# Shaping a minibinder against a GNAT family N-acetyltransferase

The binder covered a varied surface on its target, a GNAT family N-acetyltransferase. Arginine-rich helices formed one part of the site, strands bearing glutamates and hydrophobic side chains formed another, and a loop offered proline rings for packing. All structures and binding effects described here were computed, and none was measured in an experiment.

Target sequence: MILIEQITPHNVSAFKEVRLCALREAPYAFGSTYAREVQFDDAEWAKRLERWNGKRGVGFLAMDDSMGCGIAGSLLDESDATRAQLVSMWTAPTHRGRGVGRLLVNAVLDWGKDRNVRTLLLMVTSNNESAIRFYERLGFARTGRTEPYPNDPAQFEHEMSRQVG

Starting sequence of the 67-residue minibinder: MSRVQKAVRLYQPGMSAARYFNRIINFAESDEDIAALEAFLADLAAKGELSEERAEEFMDELKDFNF

Predicted structure:
């Protein structure tokens, strides 16, 4: 059974493990590397959780018993707190196609609802058709906006959004 | 030009400044990159893309950033 846990200081070890797995599995999707982050001490991991302290942002882990199999986060817009971005979305390859991503997105939506977020947005690379279809099935639609993709500037990202609540 | 220097030039007004910064901070590989990120945060604050308070919080993150 897959359970969703909010990231807090009490589960920083699980967050670290999932983050390092994601960096190892999908290095092209991140600016950082496994080699750099595996060397972080406990203070650095605790500092990184501050972005998801529940005030301006939140993070969730998907847990299969004691094994972390997915992560997603959300950050409130700096100038419009009714808008939030879905960020850091990753599901372990062993758990893809099994509803883990839906559970993570639902947790973010529930958090957003409790904080009066009206619109959840995300960015997805233009060539990632499977992710685009996944988000469409969850009620997201492309807004028509695009942004440059700094990880690979030859690509761009589509903005997608859905209503919360 | 470094990844950081290229990335700060790609930012467009109206993007989520916090999300973009949180992504590109991980490109930093040198003290010159840290200085470029500091200049980027100052510019975002001056243009109203990021509050001064938020820019200072991100500046504090850069102070001890490990690369």

Each round made two mutations in the binder and compared the variant with the parent sequence, the best design up to that point.

## Round 1: R54E+N66V

The R54E+N66V form was predicted to perform worse against the target than the parent sequence. Binder R54, in helix 4, had formed a salt bridge with target E78. Glutamate put like charges together instead, a plausible cause of the decline, and binder A18 and L50 also lost contact with that residue. V66 kept the backbone hydrogen bond to target R36. Neither mutation was retained.

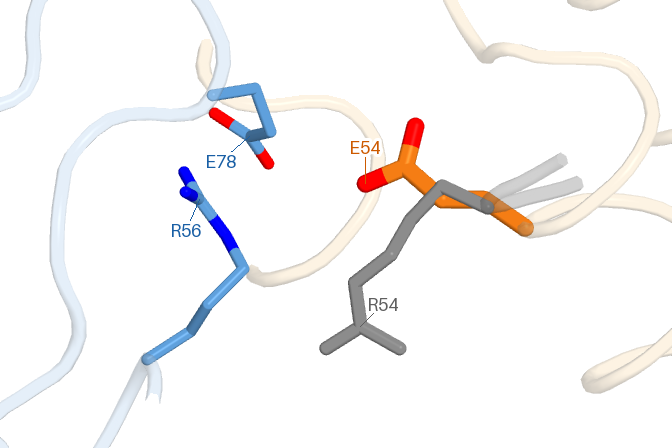
R54E beside target R56 and E78, with the old side chain in gray, the new one in orange and target residues in blue. Dashes in these pictures mark polar contacts in a single prediction; the text follows the consensus of the predictions, so the two can differ.

## Round 2: G14W+F27S

According to the model, G14W+F27S likely diminished binding greatly. Binder G14, in a loop, had only grazed target R145, whereas F27 in helix 2 had rested against target G31, P150 and N151. The variant could not be placed reliably and was discarded. Losing the aromatic ring or crowding a glycine loop could each have been responsible.

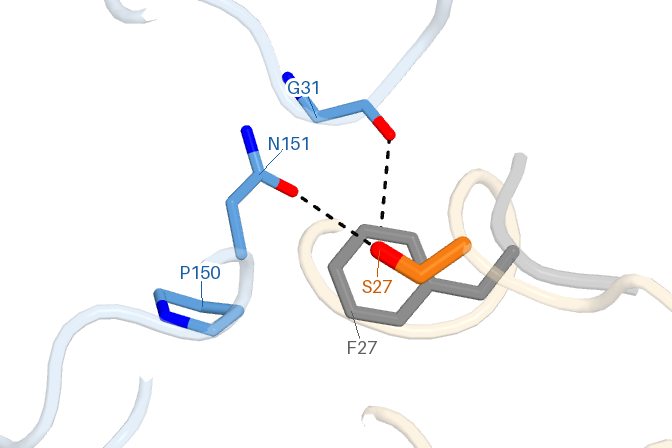
F27S with target G31, P150 and N151.

## Round 3: I24L+L50Q

Predicted engagement with the target faded sharply with I24L+L50Q. Binder I24 in helix 2 had touched target P150, and loop residue L50 had touched target E78. One mutation altered branching and the other added polarity, but no dependable complex emerged to show which mattered. The parent sequence stood.

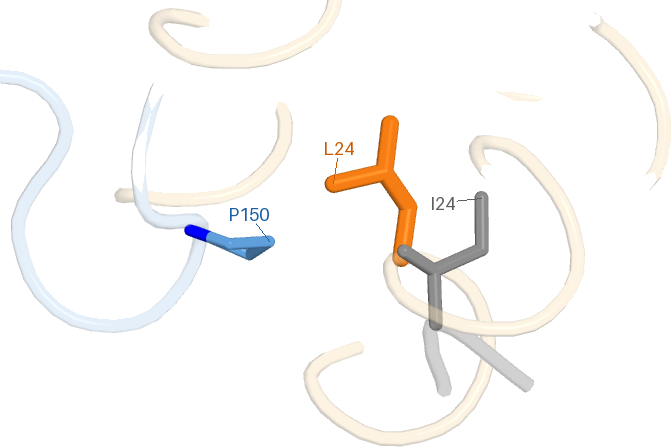
I24L with target P150.

## Round 4: R3Y+S16I

R3Y+S16I left the parent sequence as much the better predicted binder. Binder R3 in helix 1 had brushed target G31, P150 and N151, and loop residue S16 had brushed target Q85. Such light contacts did not explain why the bulkier variant lacked a well-defined binding position. It was dropped.

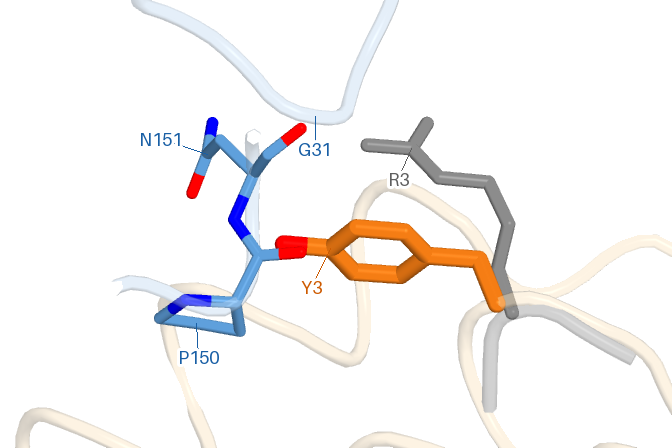
R3Y, with the variant overlaid on the earlier design's pose, near target G31, P150 and N151.

## Round 5: N26L+E53Y

Versus the parent sequence, N26L+E53Y was modelled as a far weaker binder. Binder N26 in helix 2 had sat against target G31 and S32, while E53 in helix 4 scarcely reached target R56. Leucine removed an amide capable of hydrogen bonding, perhaps a poor trade in polar surroundings. The variant had no convincing placement and was set aside.

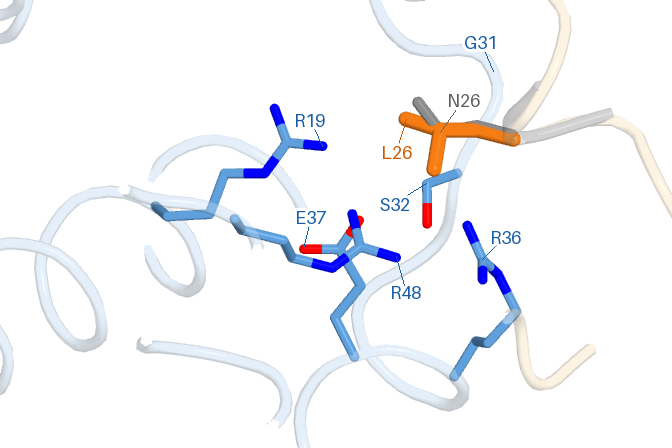
N26L, with the variant overlaid on the earlier design's pose, among target R19, G31, S32, R36, E37 and R48.

## Round 6: Q12N+M15I

The Q12N+M15I form performed far worse than the parent sequence in the prediction. Binder loop residues Q12 and M15 had leaned on target P148 and E147, respectively. Shorter side chains may have failed to reach that strand, although the variant's geometry was too uncertain to tell. Both mutations were rejected.

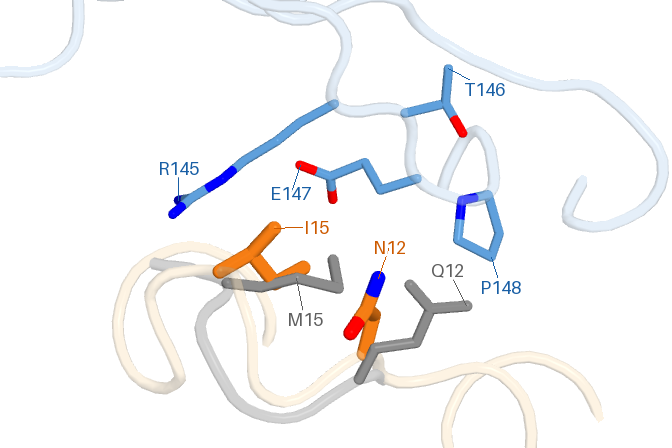
Q12N+M15I with target R145, T146, E147 and P148.

## Round 7: N26L+F67Q

The model indicated that N26L+F67Q likely weakened binding severely. The binder's terminal F67 had made only glancing contact with target R36, and again no reliable complex formed. N26L had now fared badly with two different partners, which cast suspicion on leucine beside target G31 and S32 without isolating it. The parent sequence remained.

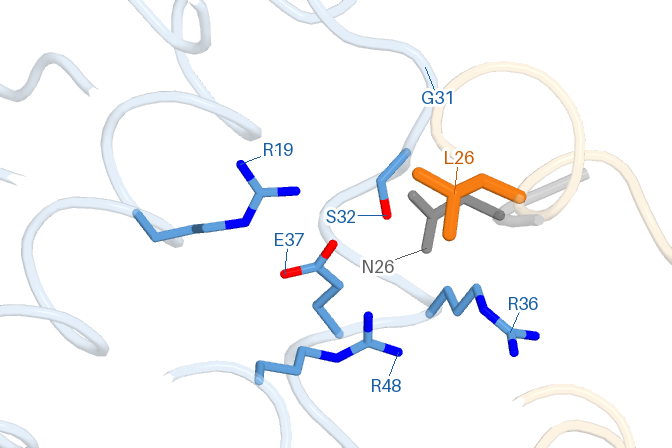
N26L with target R19, G31, S32, R36, E37 and R48.

## Round 8: Y20W+F27M

With Y20W+F27M, predicted engagement with the target intensified. Both helix 2 positions kept their partners: W20 lay on target P150, and M27 on target G31, P150 and N151. A broader ring suits a proline face, and flexible methionine may have preserved packing that serine could not in round 2.

Elsewhere, binder R3 gained a hydrogen bond to the backbone of target G31, and binder R19 gained one to target Q85, although some packing around target P148 to P150 was lost. The pair entered the parent sequence.

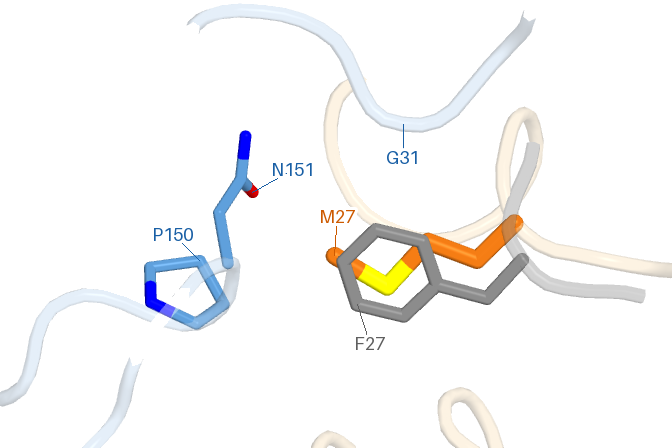
F27M with target G31, P150 and N151.

## Round 9: R3N+A28S

After R3N+A28S, the parent sequence was still expected to be the better binder by far. Asparagine may have been too short to maintain the hydrogen bond from binder R3 to target G31, while loop residue A28 had hardly met target R36. With no trustworthy placement, the cause stayed open, and the variant was dropped.

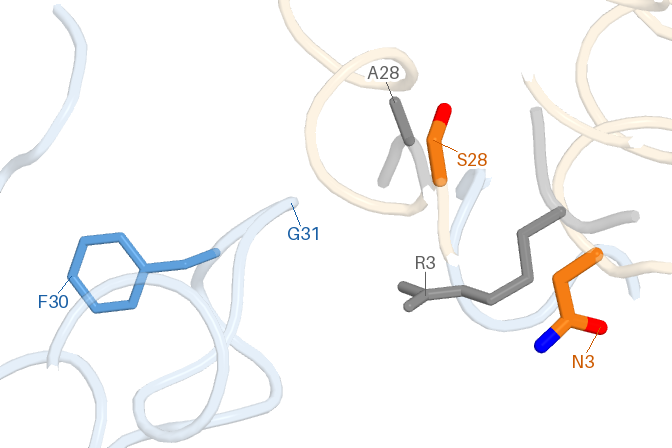
R3N+A28S with target F30 and G31.

## Round 10: N22Y+I25Y

Compared with the parent sequence, N22Y+I25Y was predicted to be a much stronger binder. In helix 2, Y22 kept the packing against target R51 and L75 but gave up asparagine's hydrogen bond to that arginine. Y25 only skimmed target R48 and R51. Binder I24 gained contact with target P150, and binder F58 with target E78.

Tyrosine rings can lie against both arginine and leucine, which may have helped, but the contacts did not fully explain so large a gain. Both mutations were carried forward.

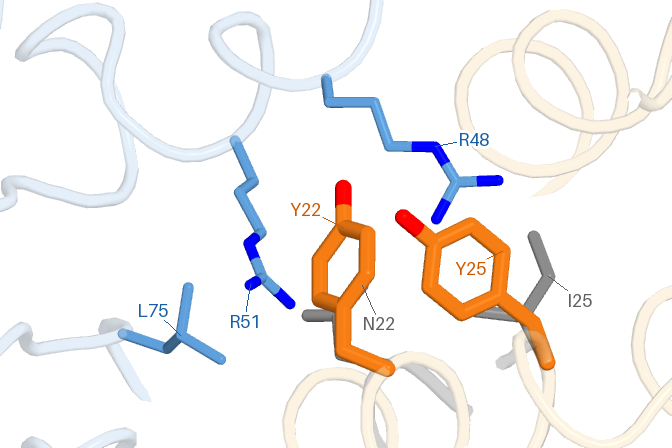
N22Y+I25Y with target R48, R51 and L75.

## Round 11: M15R+R54D

The M15R+R54D form was computed to perform worse than the parent sequence. Binder R15 gained a salt bridge with target E147 and a hydrogen bond to the backbone of target T146, but approached the positive target R145. Binder D54 paired with target R56, abandoning target E78. The new charge pairs apparently did not repay their cost, and neither mutation was kept.

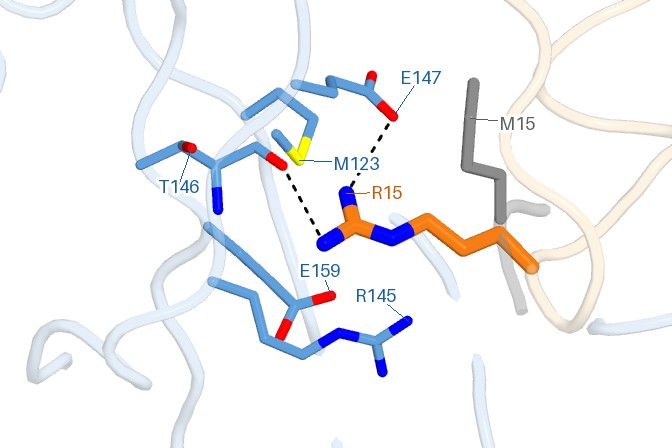
M15R with target M123, R145, T146, E147 and E159.

## Round 12: E49N+R54K

By the model's account, E49N+R54K likely reduced binding greatly. Binder loop residue E49 had only brushed target E78 and S79, whereas R54 had packed against target R56 and formed the E78 salt bridge. Neither replacement held a steady contact, suggesting that positive charge alone could not stand in for arginine's reach and flat guanidinium group. The variant was rejected.

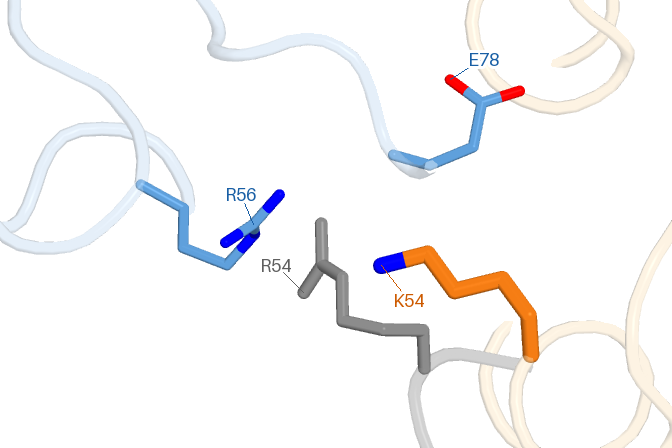
R54K with target R56 and E78.

## Round 13: A18K+R23N

Modelled engagement fell steeply with A18K+R23N. In helix 2, K18 added a salt bridge to target E78, which alanine had merely touched, but brought positive charge near target R56. N23 still met target P150 but lost arginine's salt bridge with target E157, which binder R19 took over. Repulsion or poorer packing may have outweighed the gains, and the parent sequence stood.

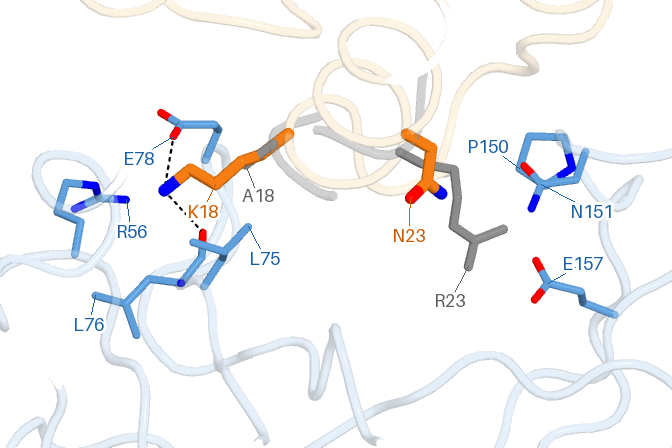
A18K+R23N with target R56, L75, L76, E78, P150, N151 and E157.

## Round 14: R23I+N26D

With R23I+N26D in place, the parent sequence was outperformed in the prediction. Binder N26 had touched target S32 and hydrogen bonded to target R48. D26 formed salt bridges with target R19 and R51 and backbone hydrogen bonds with target S32 and R36. An acid plausibly suited this basic patch despite nearby target E37.

I23 kept the contact with target P150, and binder R19 again took over target E157, so the salt bridge from position 23 appeared dispensable. Both mutations joined the parent sequence.

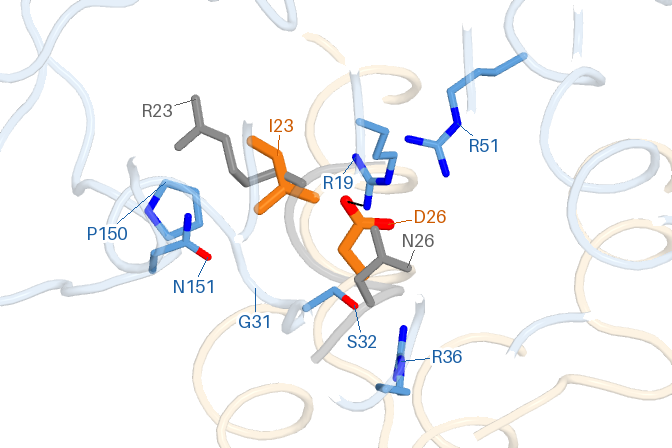
R23I+N26D with target R19, G31, S32, R36, R51, P150 and N151.

## Round 15: D26K+N66M

Beside the parent sequence, D26K+N66M was much the weaker predicted binder. K26 lost aspartate's salt bridges and only grazed target Y28, F30 and G31, consistent with repulsion from the arginines. In the binder's tail, M66 lost asparagine's packing on target F40 and E44 and the backbone hydrogen bond to target R48. Neither mutation was retained.

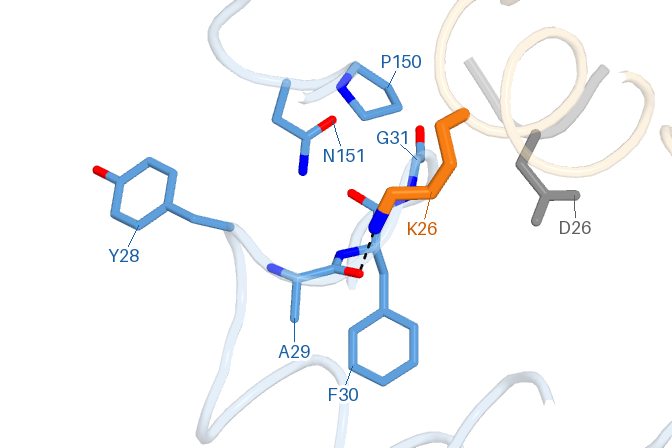
D26K, with the old binder overlaid on the new pose, near target Y28, A29, F30, G31, P150 and N151.

## Round 16: R3K+D64E

The R3K+D64E form was predicted to perform on a par with the parent sequence. Binder K3 lost the hydrogen bond to target G31, suggesting that this bond was not essential. E64 in the tail retained a backbone hydrogen bond to target K47, which requires no particular side chain. The parent sequence was kept.

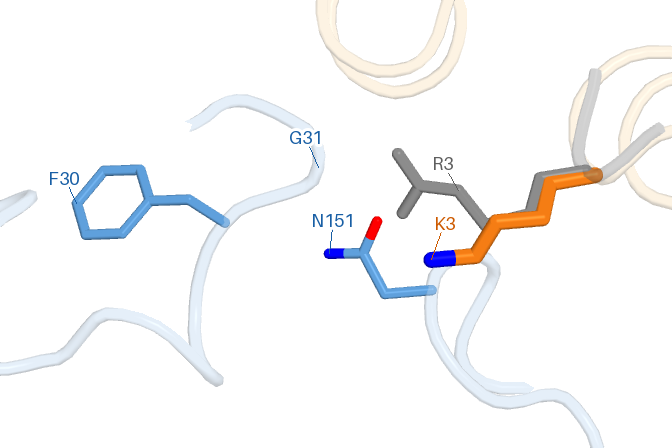
R3K with target F30, G31 and N151.

## Round 17: D26F+R54E

The model suggested that D26F+R54E likely cut binding sharply. Binder F26 lay against target R19, R48 and R51 but could form no salt bridges. Binder E54 still touched target E78, now without an opposite charge. Packing apparently could not replace the lost ion pairs, and the variant was discarded.

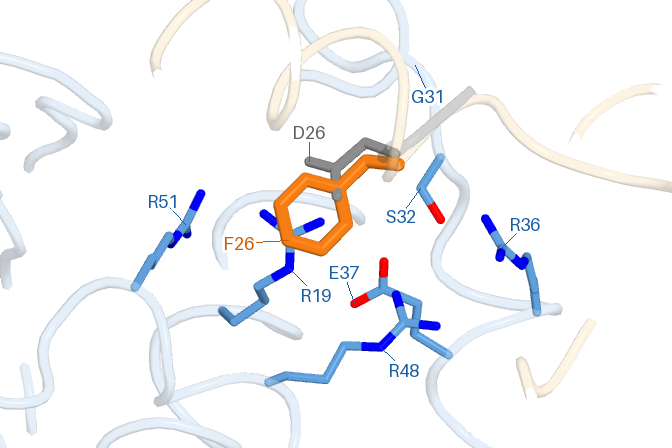
D26F with target R19, G31, S32, R36, E37, R48 and R51.

## Round 18: F65L+N66K

Predicted engagement remained about steady with F65L+N66K. In the tail, L65 settled against target K47, which phenylalanine had only skimmed. K66 traded contact with target F40 for a salt bridge with target D41, keeping the backbone hydrogen bond to target R48. These exchanges brought no clear advantage and were not adopted.

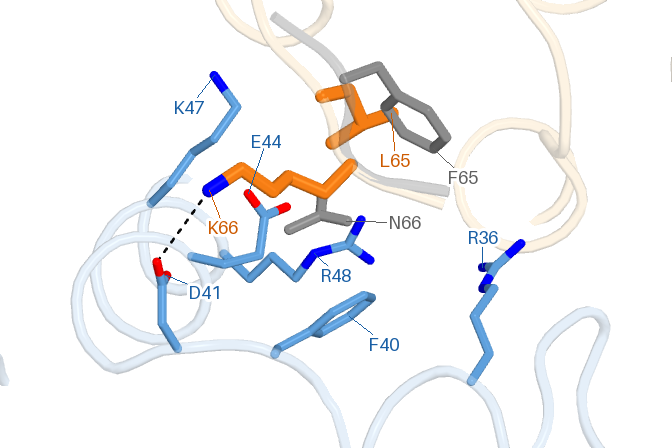
F65L+N66K with target R36, F40, D41, E44, K47 and R48.

## Round 19: L10I+F58I

L10I+F58I left the parent sequence the better predicted binder by a wide margin. I10 in helix 1 preserved contact with target P148 and P153, but I58 in helix 4 no longer reached target E78. Binder R19 also lost its salt bridge with target E147. The missing ring was a plausible cause, though altered branching at position 10 could have contributed. Neither mutation was kept.

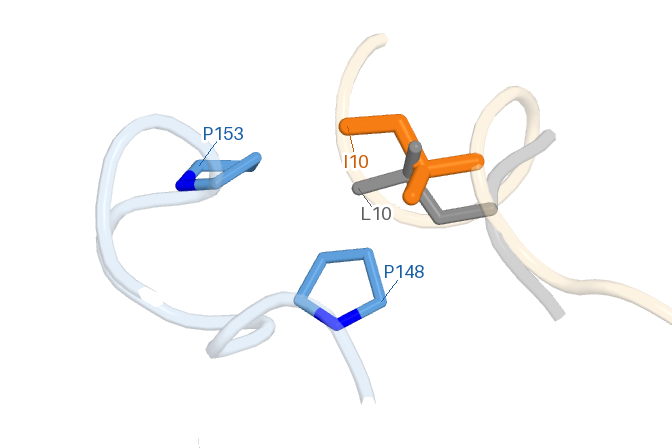
L10I with target P148 and P153.

## What the target wanted from a binder

The best design arose in round 14 and carried Y20W+N22Y+R23I+I25Y+N26D+F27M, all in helix 2. Its interface was modelled with confidence, and it was predicted to bind far better than the starting design.

Final sequence: MSRVQKAVRLYQPGMSAARWFYIIYDMAESDEDIAALEAFLADLAAKGELSEERAEEFMDELKDFNF

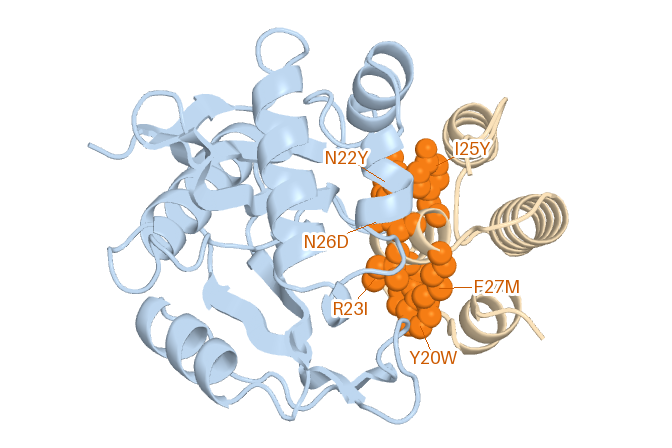
The final complex, with the target in pale blue, the binder in pale orange and side chains that differ from the start as orange spheres.

The predictions favored a helix 2 that matched each patch beneath it. Hydrophobic W20, I23 and M27 covered target P150, while aromatic Y22 and Y25 lay against target R51, L75 and R48. Acidic D26 paired with target R19 and R51, and the binder's own R19 paired with target E147 and E157. From helix 4, arginine at 54 and phenylalanine at 58 were preferred opposite target E78. The tail, held largely through backbone hydrogen bonds, tolerated some substitution.

The predictions disfavored variants with leucine, lysine or phenylalanine at binder position 26, small polar residues at 23 or 27, or an acid or lysine at 54. They also disfavored new positive charges near target R56 or R145, even where a salt bridge formed. Because mutations always came in pairs, these preferences at single positions remained inferences.